Variants of a minibinder against a Gemmatimonadota DUF4399 protein

The starting design is a 93-residue minibinder that lays its third and fourth helices against loops of a DUF4399 domain-containing protein from a Gemmatimonadota bacterium. All structures and binding effects here are computed, not measured.

Target sequence: MISSLGSSLRPLGLGLLSFILISCTDASEPEPTEAGASISFVHPEDGATLEGNSVVLRLEASGIEIVPEGTMEGGTGHHHFVVDADLPPAGAPIPTVEGTYIHLGQAQTEYELTGLASGEHVVIAVVGDGIHIPVDPWVVDTVRFVVP

Starting binder sequence: SNQTAGMSPRERRRLQRRYFRQFERFIRRLFRDFQRGRVTEEHDREYQRLARRFEDLVALQGAFEIVVDKIMGGKLTERNFELIMRKLRRLYG

From binder helix 3, Ala59, Ala63 and Ile66 cover a target patch made of Ala92, Pro93, Ile131 and His132. From helix 4, Leu83, Ile84, Leu88 and Leu91 meet target Met72, Ile131, Ile133 and Gly91. Binder Lys70, Arg79 and Lys87 form salt bridges with target Glu69, Glu73 and Asp129, respectively, while binder Asn80 and Tyr92 hydrogen bond to the target backbone. Each edit is made on the parent, the best binder so far.

Trial 1 is Ala63Met in helix 3, where the alanine rests on target Pro93. The edit is predicted to be neutral and is not kept. Methionine also reaches target Ile131 and Ile133, but the binder shifts, gaining a hydrogen bond to target His132 and losing the one to Gly91, among other changes. The gains and losses may cancel.

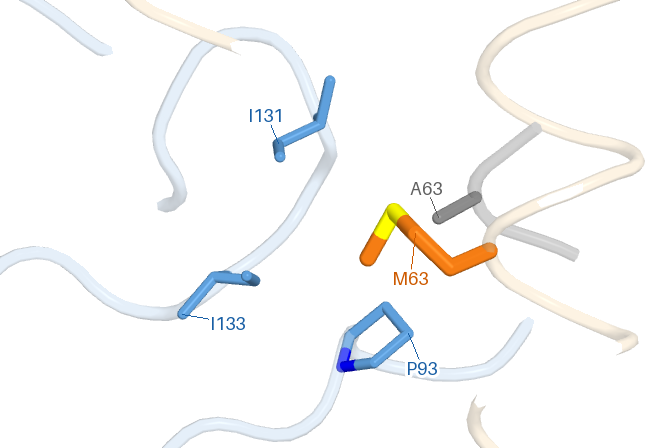
Ala63Met beside target Pro93, Ile131 and Ile133, with the old side chain in gray, the new one in orange and target residues in blue. Here and below, any dashes link polar atoms that lie close in one sampled model; a bond that most other predictions lack is treated as absent in the text.

Trial 2, Ala63Asp, puts an acid in place of the same methyl group on target Pro93. The variant ranks far lower, with no reliable placement on the target. A likely cause is the cost of stripping water from a carboxylate beside a nonpolar patch.

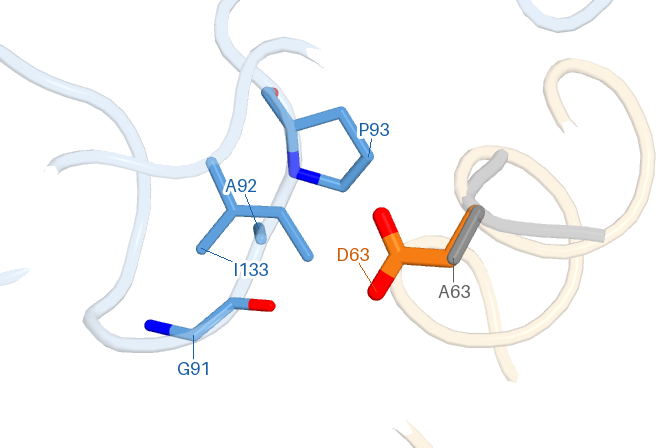
Ala63Asp laid onto the parent's pose, near target Gly91, Ala92, Pro93 and Ile133.

Trial 3 is Leu91Ala, near the end of helix 4, where leucine lies against target Gly91 and Ile133. Predicted binding is much weaker, and the bound arrangement becomes uncertain. Alanine is probably too short to reach the surface that leucine covers.

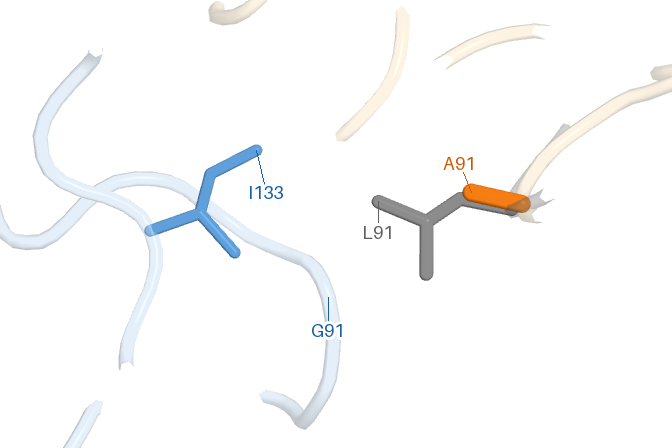
Leu91Ala superimposed on the parent's pose, with target Gly91 and Ile133.

Trial 4, Leu91Ser, swaps that same contact with target Gly91 and Ile133 for a small polar side chain. This is a far poorer predicted binder, and no convincing complex emerges. Together, the two replacements suggest that the interface depends on nonpolar bulk here.

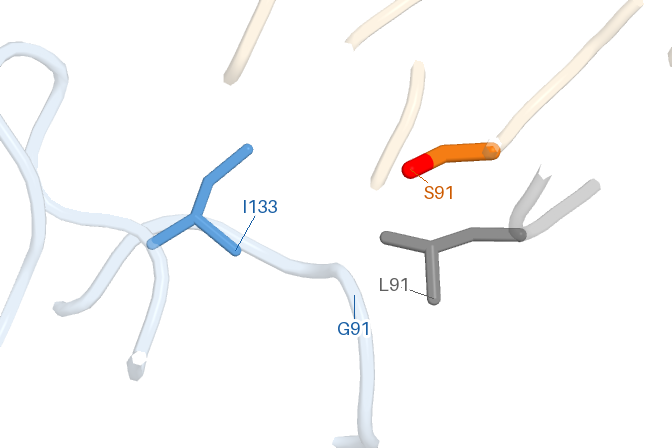
Leu91Ser next to target Gly91 and Ile133.

Trial 5 is Ile66Met in helix 3, where isoleucine sits among target Pro93, Ile131 and His132. It ranks lower than the parent. Methionine meets the same residues in a shifted pose, so the contacts alone do not explain the drop. The stiffer, branched isoleucine may simply fit better.

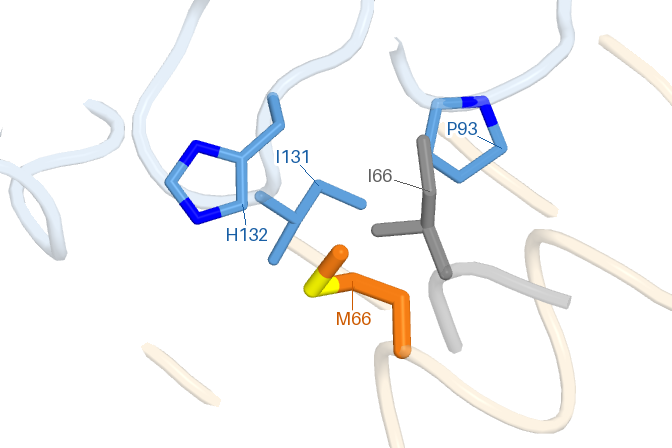
Ile66Met among target Pro93, Ile131 and His132.

Trial 6, Ala59Val, enlarges the helix 3 residue that touches target Ala92. Predicted binding is about the same, and the parent stays. The binder shifts, but valine still meets only target Ala92, so its extra carbons seem to find little to cover.

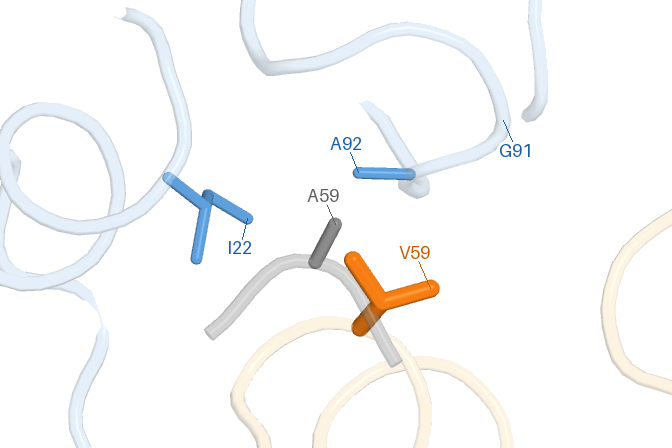
Ala59Val with target Ile22, Gly91 and Ala92.

Trial 7 is Lys87Tyr in helix 4. The lysine pairs with target Asp129 and lies along both that residue and Ile133. The edit is predicted to be strongly deleterious, leaving no trustworthy pose. Tyrosine cannot supply the charge, and its rigid ring may not fit where the flexible lysine does.

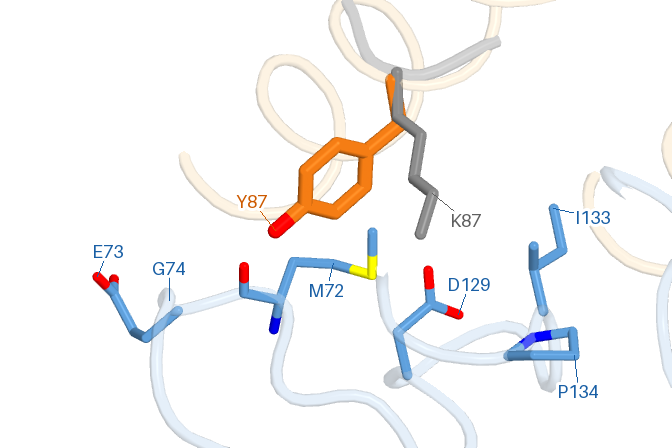
Lys87Tyr laid onto the parent's pose, with nearby target residues including Met72, Asp129 and Ile133.

Trial 8, Leu83Tyr, replaces a helix 4 leucine that leans on target Met72. The variant ranks far below the parent and cannot be placed with confidence. Leucine is a good nonpolar partner for methionine, whereas the longer, hydroxyl-tipped ring may crowd this loop.

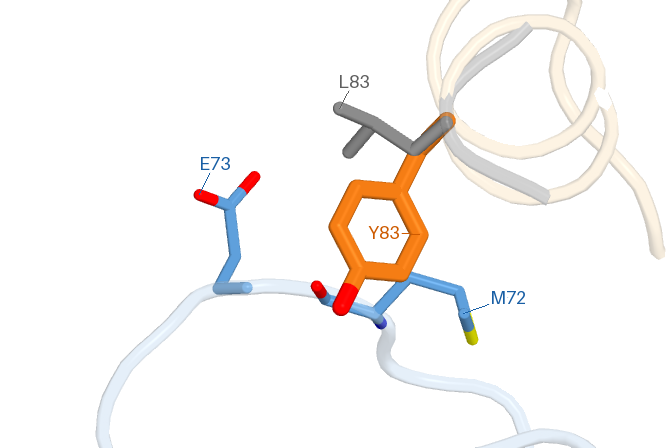
Leu83Tyr overlaid on the parent's pose, beside target Met72 and Glu73.

Trial 9 is Asn80Trp in helix 4, where asparagine hydrogen bonds to the backbone of target Gly70. The ranking hardly changes, so the edit is set aside. In a shifted pose, tryptophan spreads over target Gly70, Thr71 and Met72 and hydrogen bonds to Glu73. These contacts may only repay the loss of the original bond.

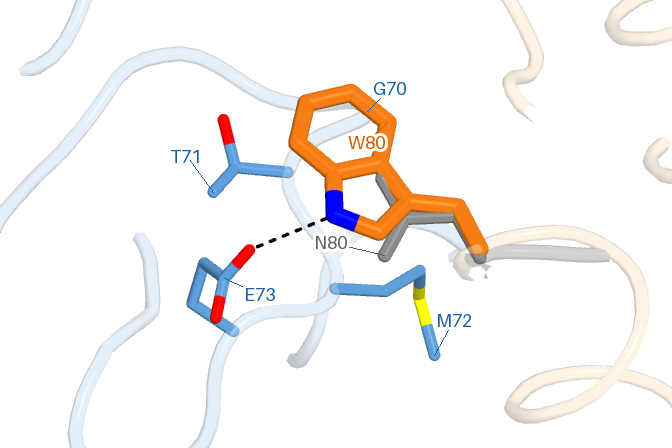
Asn80Trp with target Gly70, Thr71, Met72 and Glu73, the parent laid onto the new pose.

Trial 10, Asn80Glu, exchanges the same amide, bonded to target Gly70, for an acid. It is predicted to be neutral and is not carried forward. Glutamate only grazes target Gly70. As the pose moves, binder Lys87 reaches target Met72, and binder Lys70 loses its salt bridge. Position 80 appears tolerant, perhaps because the binder can resettle around different side chains.

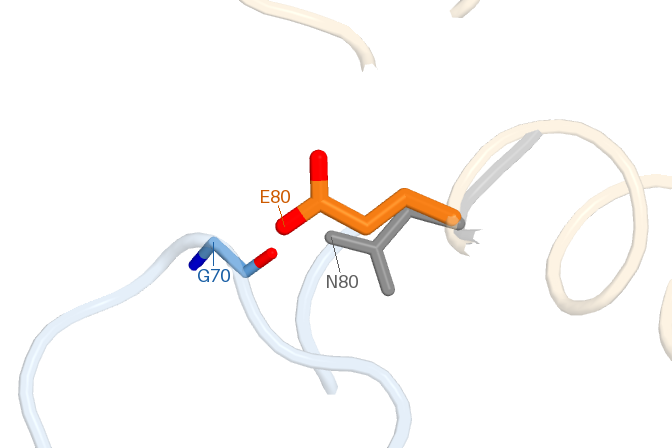
Asn80Glu near target Gly70, the parent laid onto the new pose.

Trial 11 is Ala63Ser, adding a hydroxyl to the helix 3 alanine on target Pro93. Predicted binding is stronger, and this variant becomes the parent. The pose shifts and serine only brushes target Pro93 and Ile133, so its contacts offer no clear explanation. A small, uncharged polar group may let the helix settle well, without methionine's bulk or aspartate's charge.

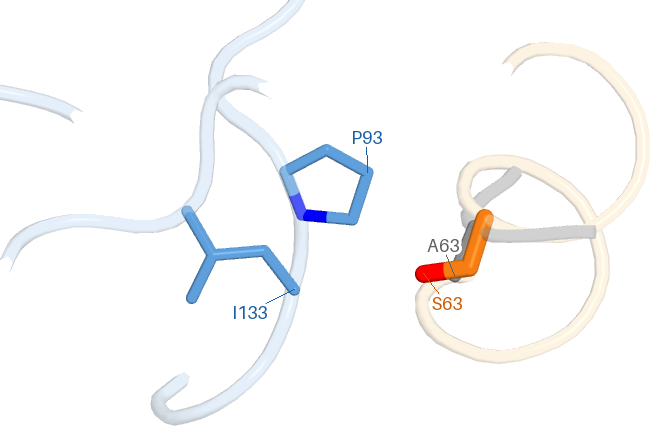
Ala63Ser beside target Pro93 and Ile133.

Trial 12, Lys70Leu, removes the helix 3 charge that pairs with target Glu69. The variant ranks higher and takes over as parent, now carrying Ala63Ser+Lys70Leu. Leucine lies against target Glu69 and Gly70. In the shifted pose, Lys75 of the binder's loop picks up the salt bridge, and binder Leu76 and Asn80 close on target Gly70. Some contacts go, including those of binder Ala59 and Tyr92. The likely benefit is added packing while target Glu69 keeps a charged partner.

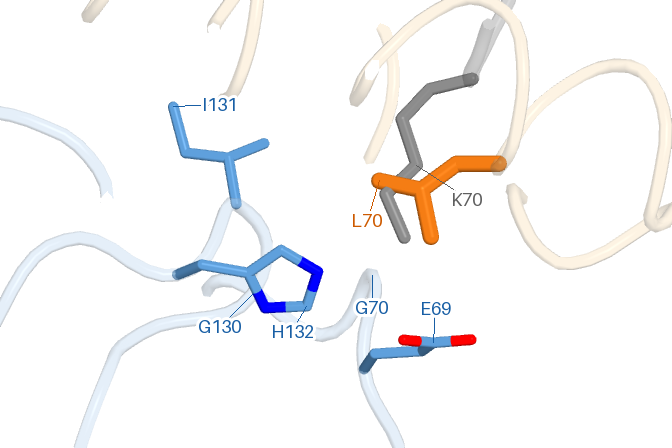
Lys70Leu with target Glu69, Gly70, Gly130, Ile131 and His132.

Trial 13 is Glu65Phe, at a helix 3 position with no lasting target contact. It ranks about level with the parent and is dropped. Phenylalanine finds no steady partner either, although binder Lys75 now also rests against target Glu69. The position probably lies too far from the target to matter much.

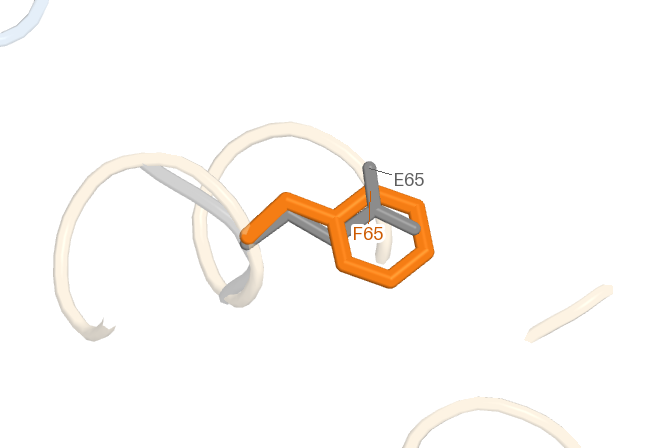
Glu65Phe, the parent laid onto the new pose, with no target residue close enough to draw.

Trial 14, Val67Trp, enlarges another helix 3 residue that makes no consistent contact with the target. The result is a much poorer predicted binder, with no dependable pose to inspect. The large indole may disturb the packing of the binder's own helices or obstruct its approach to the target.

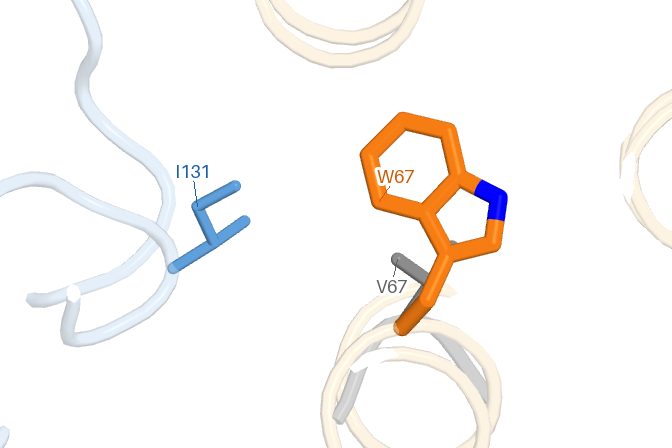
Val67Trp near target Ile131.

Trial 15 is Ile84Ala in helix 4, where isoleucine touches target Met72 and Ile131. The edit is predicted to be beneficial and is kept. Alanine retains only the Met72 contact, and the binder shifts. Binder Leu70 trades target Gly70 for Ile131, while binder Asn80 hydrogen bonds to the target Gly70 backbone and meets Met72. The smaller side chain plausibly lets its neighbours seat more closely.

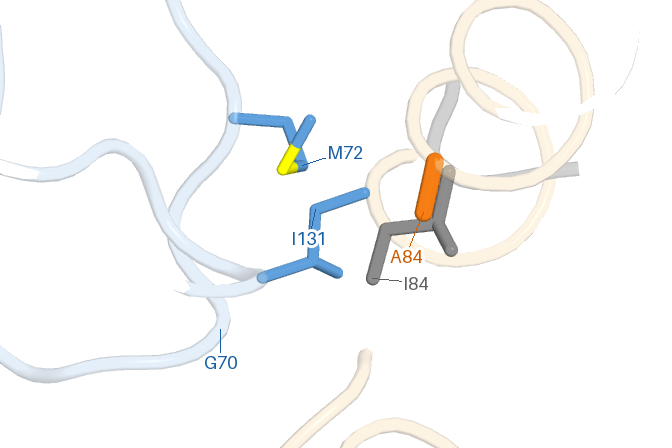
Ile84Ala with target Gly70, Met72 and Ile131.

The best design overall is Ala63Ser+Lys70Leu+Ile84Ala. It ranks far higher than the start, and its interface is predicted with confidence.

Final binder sequence: SNQTAGMSPRERRRLQRRYFRQFERFIRRLFRDFQRGRVTEEHDREYQRLARRFEDLVALQGSFEIVVDLIMGGKLTERNFELAMRKLRRLYG

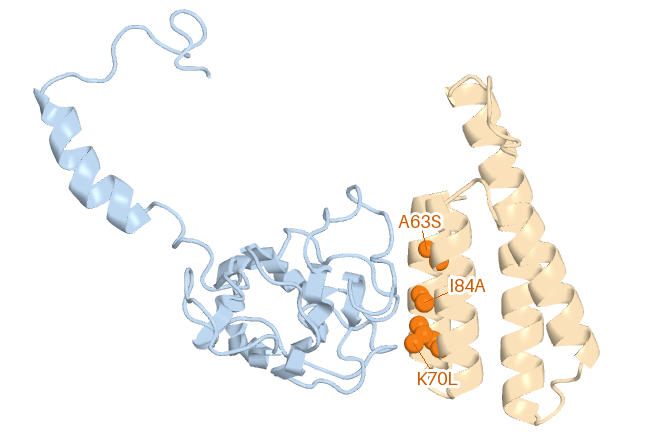
The whole final complex, with the target in pale blue, the binder in pale orange and the side chains that differ from the start as orange spheres.

Against this target, the predictions favor a binder that covers the nonpolar loop residues with aliphatic side chains: Ile66 on target Pro93, Ile131 and His132, Leu83 on target Met72, Leu91 on target Gly91 and Ile133, and Leu70 and Leu88 on target Ile131. Around these, binder Lys75, Arg79 and Lys87 offer positive charges to target Glu69, Glu73 and Asp129. The roles of binder positions 75, 79 and 88 rest on modelled contacts alone. Small residues are favored at binder positions 63 (serine) and 84 (alanine), and Asn80 bonds to the target backbone, although that position tolerates change.

The predictions argue against an acid at binder position 63, methionine at 66, a small residue at 91, and large aromatic rings at 67, 83 or 87. Extra bulk at 59, 63, 65 or 80 brings no predicted gain, even where it touches more of the target.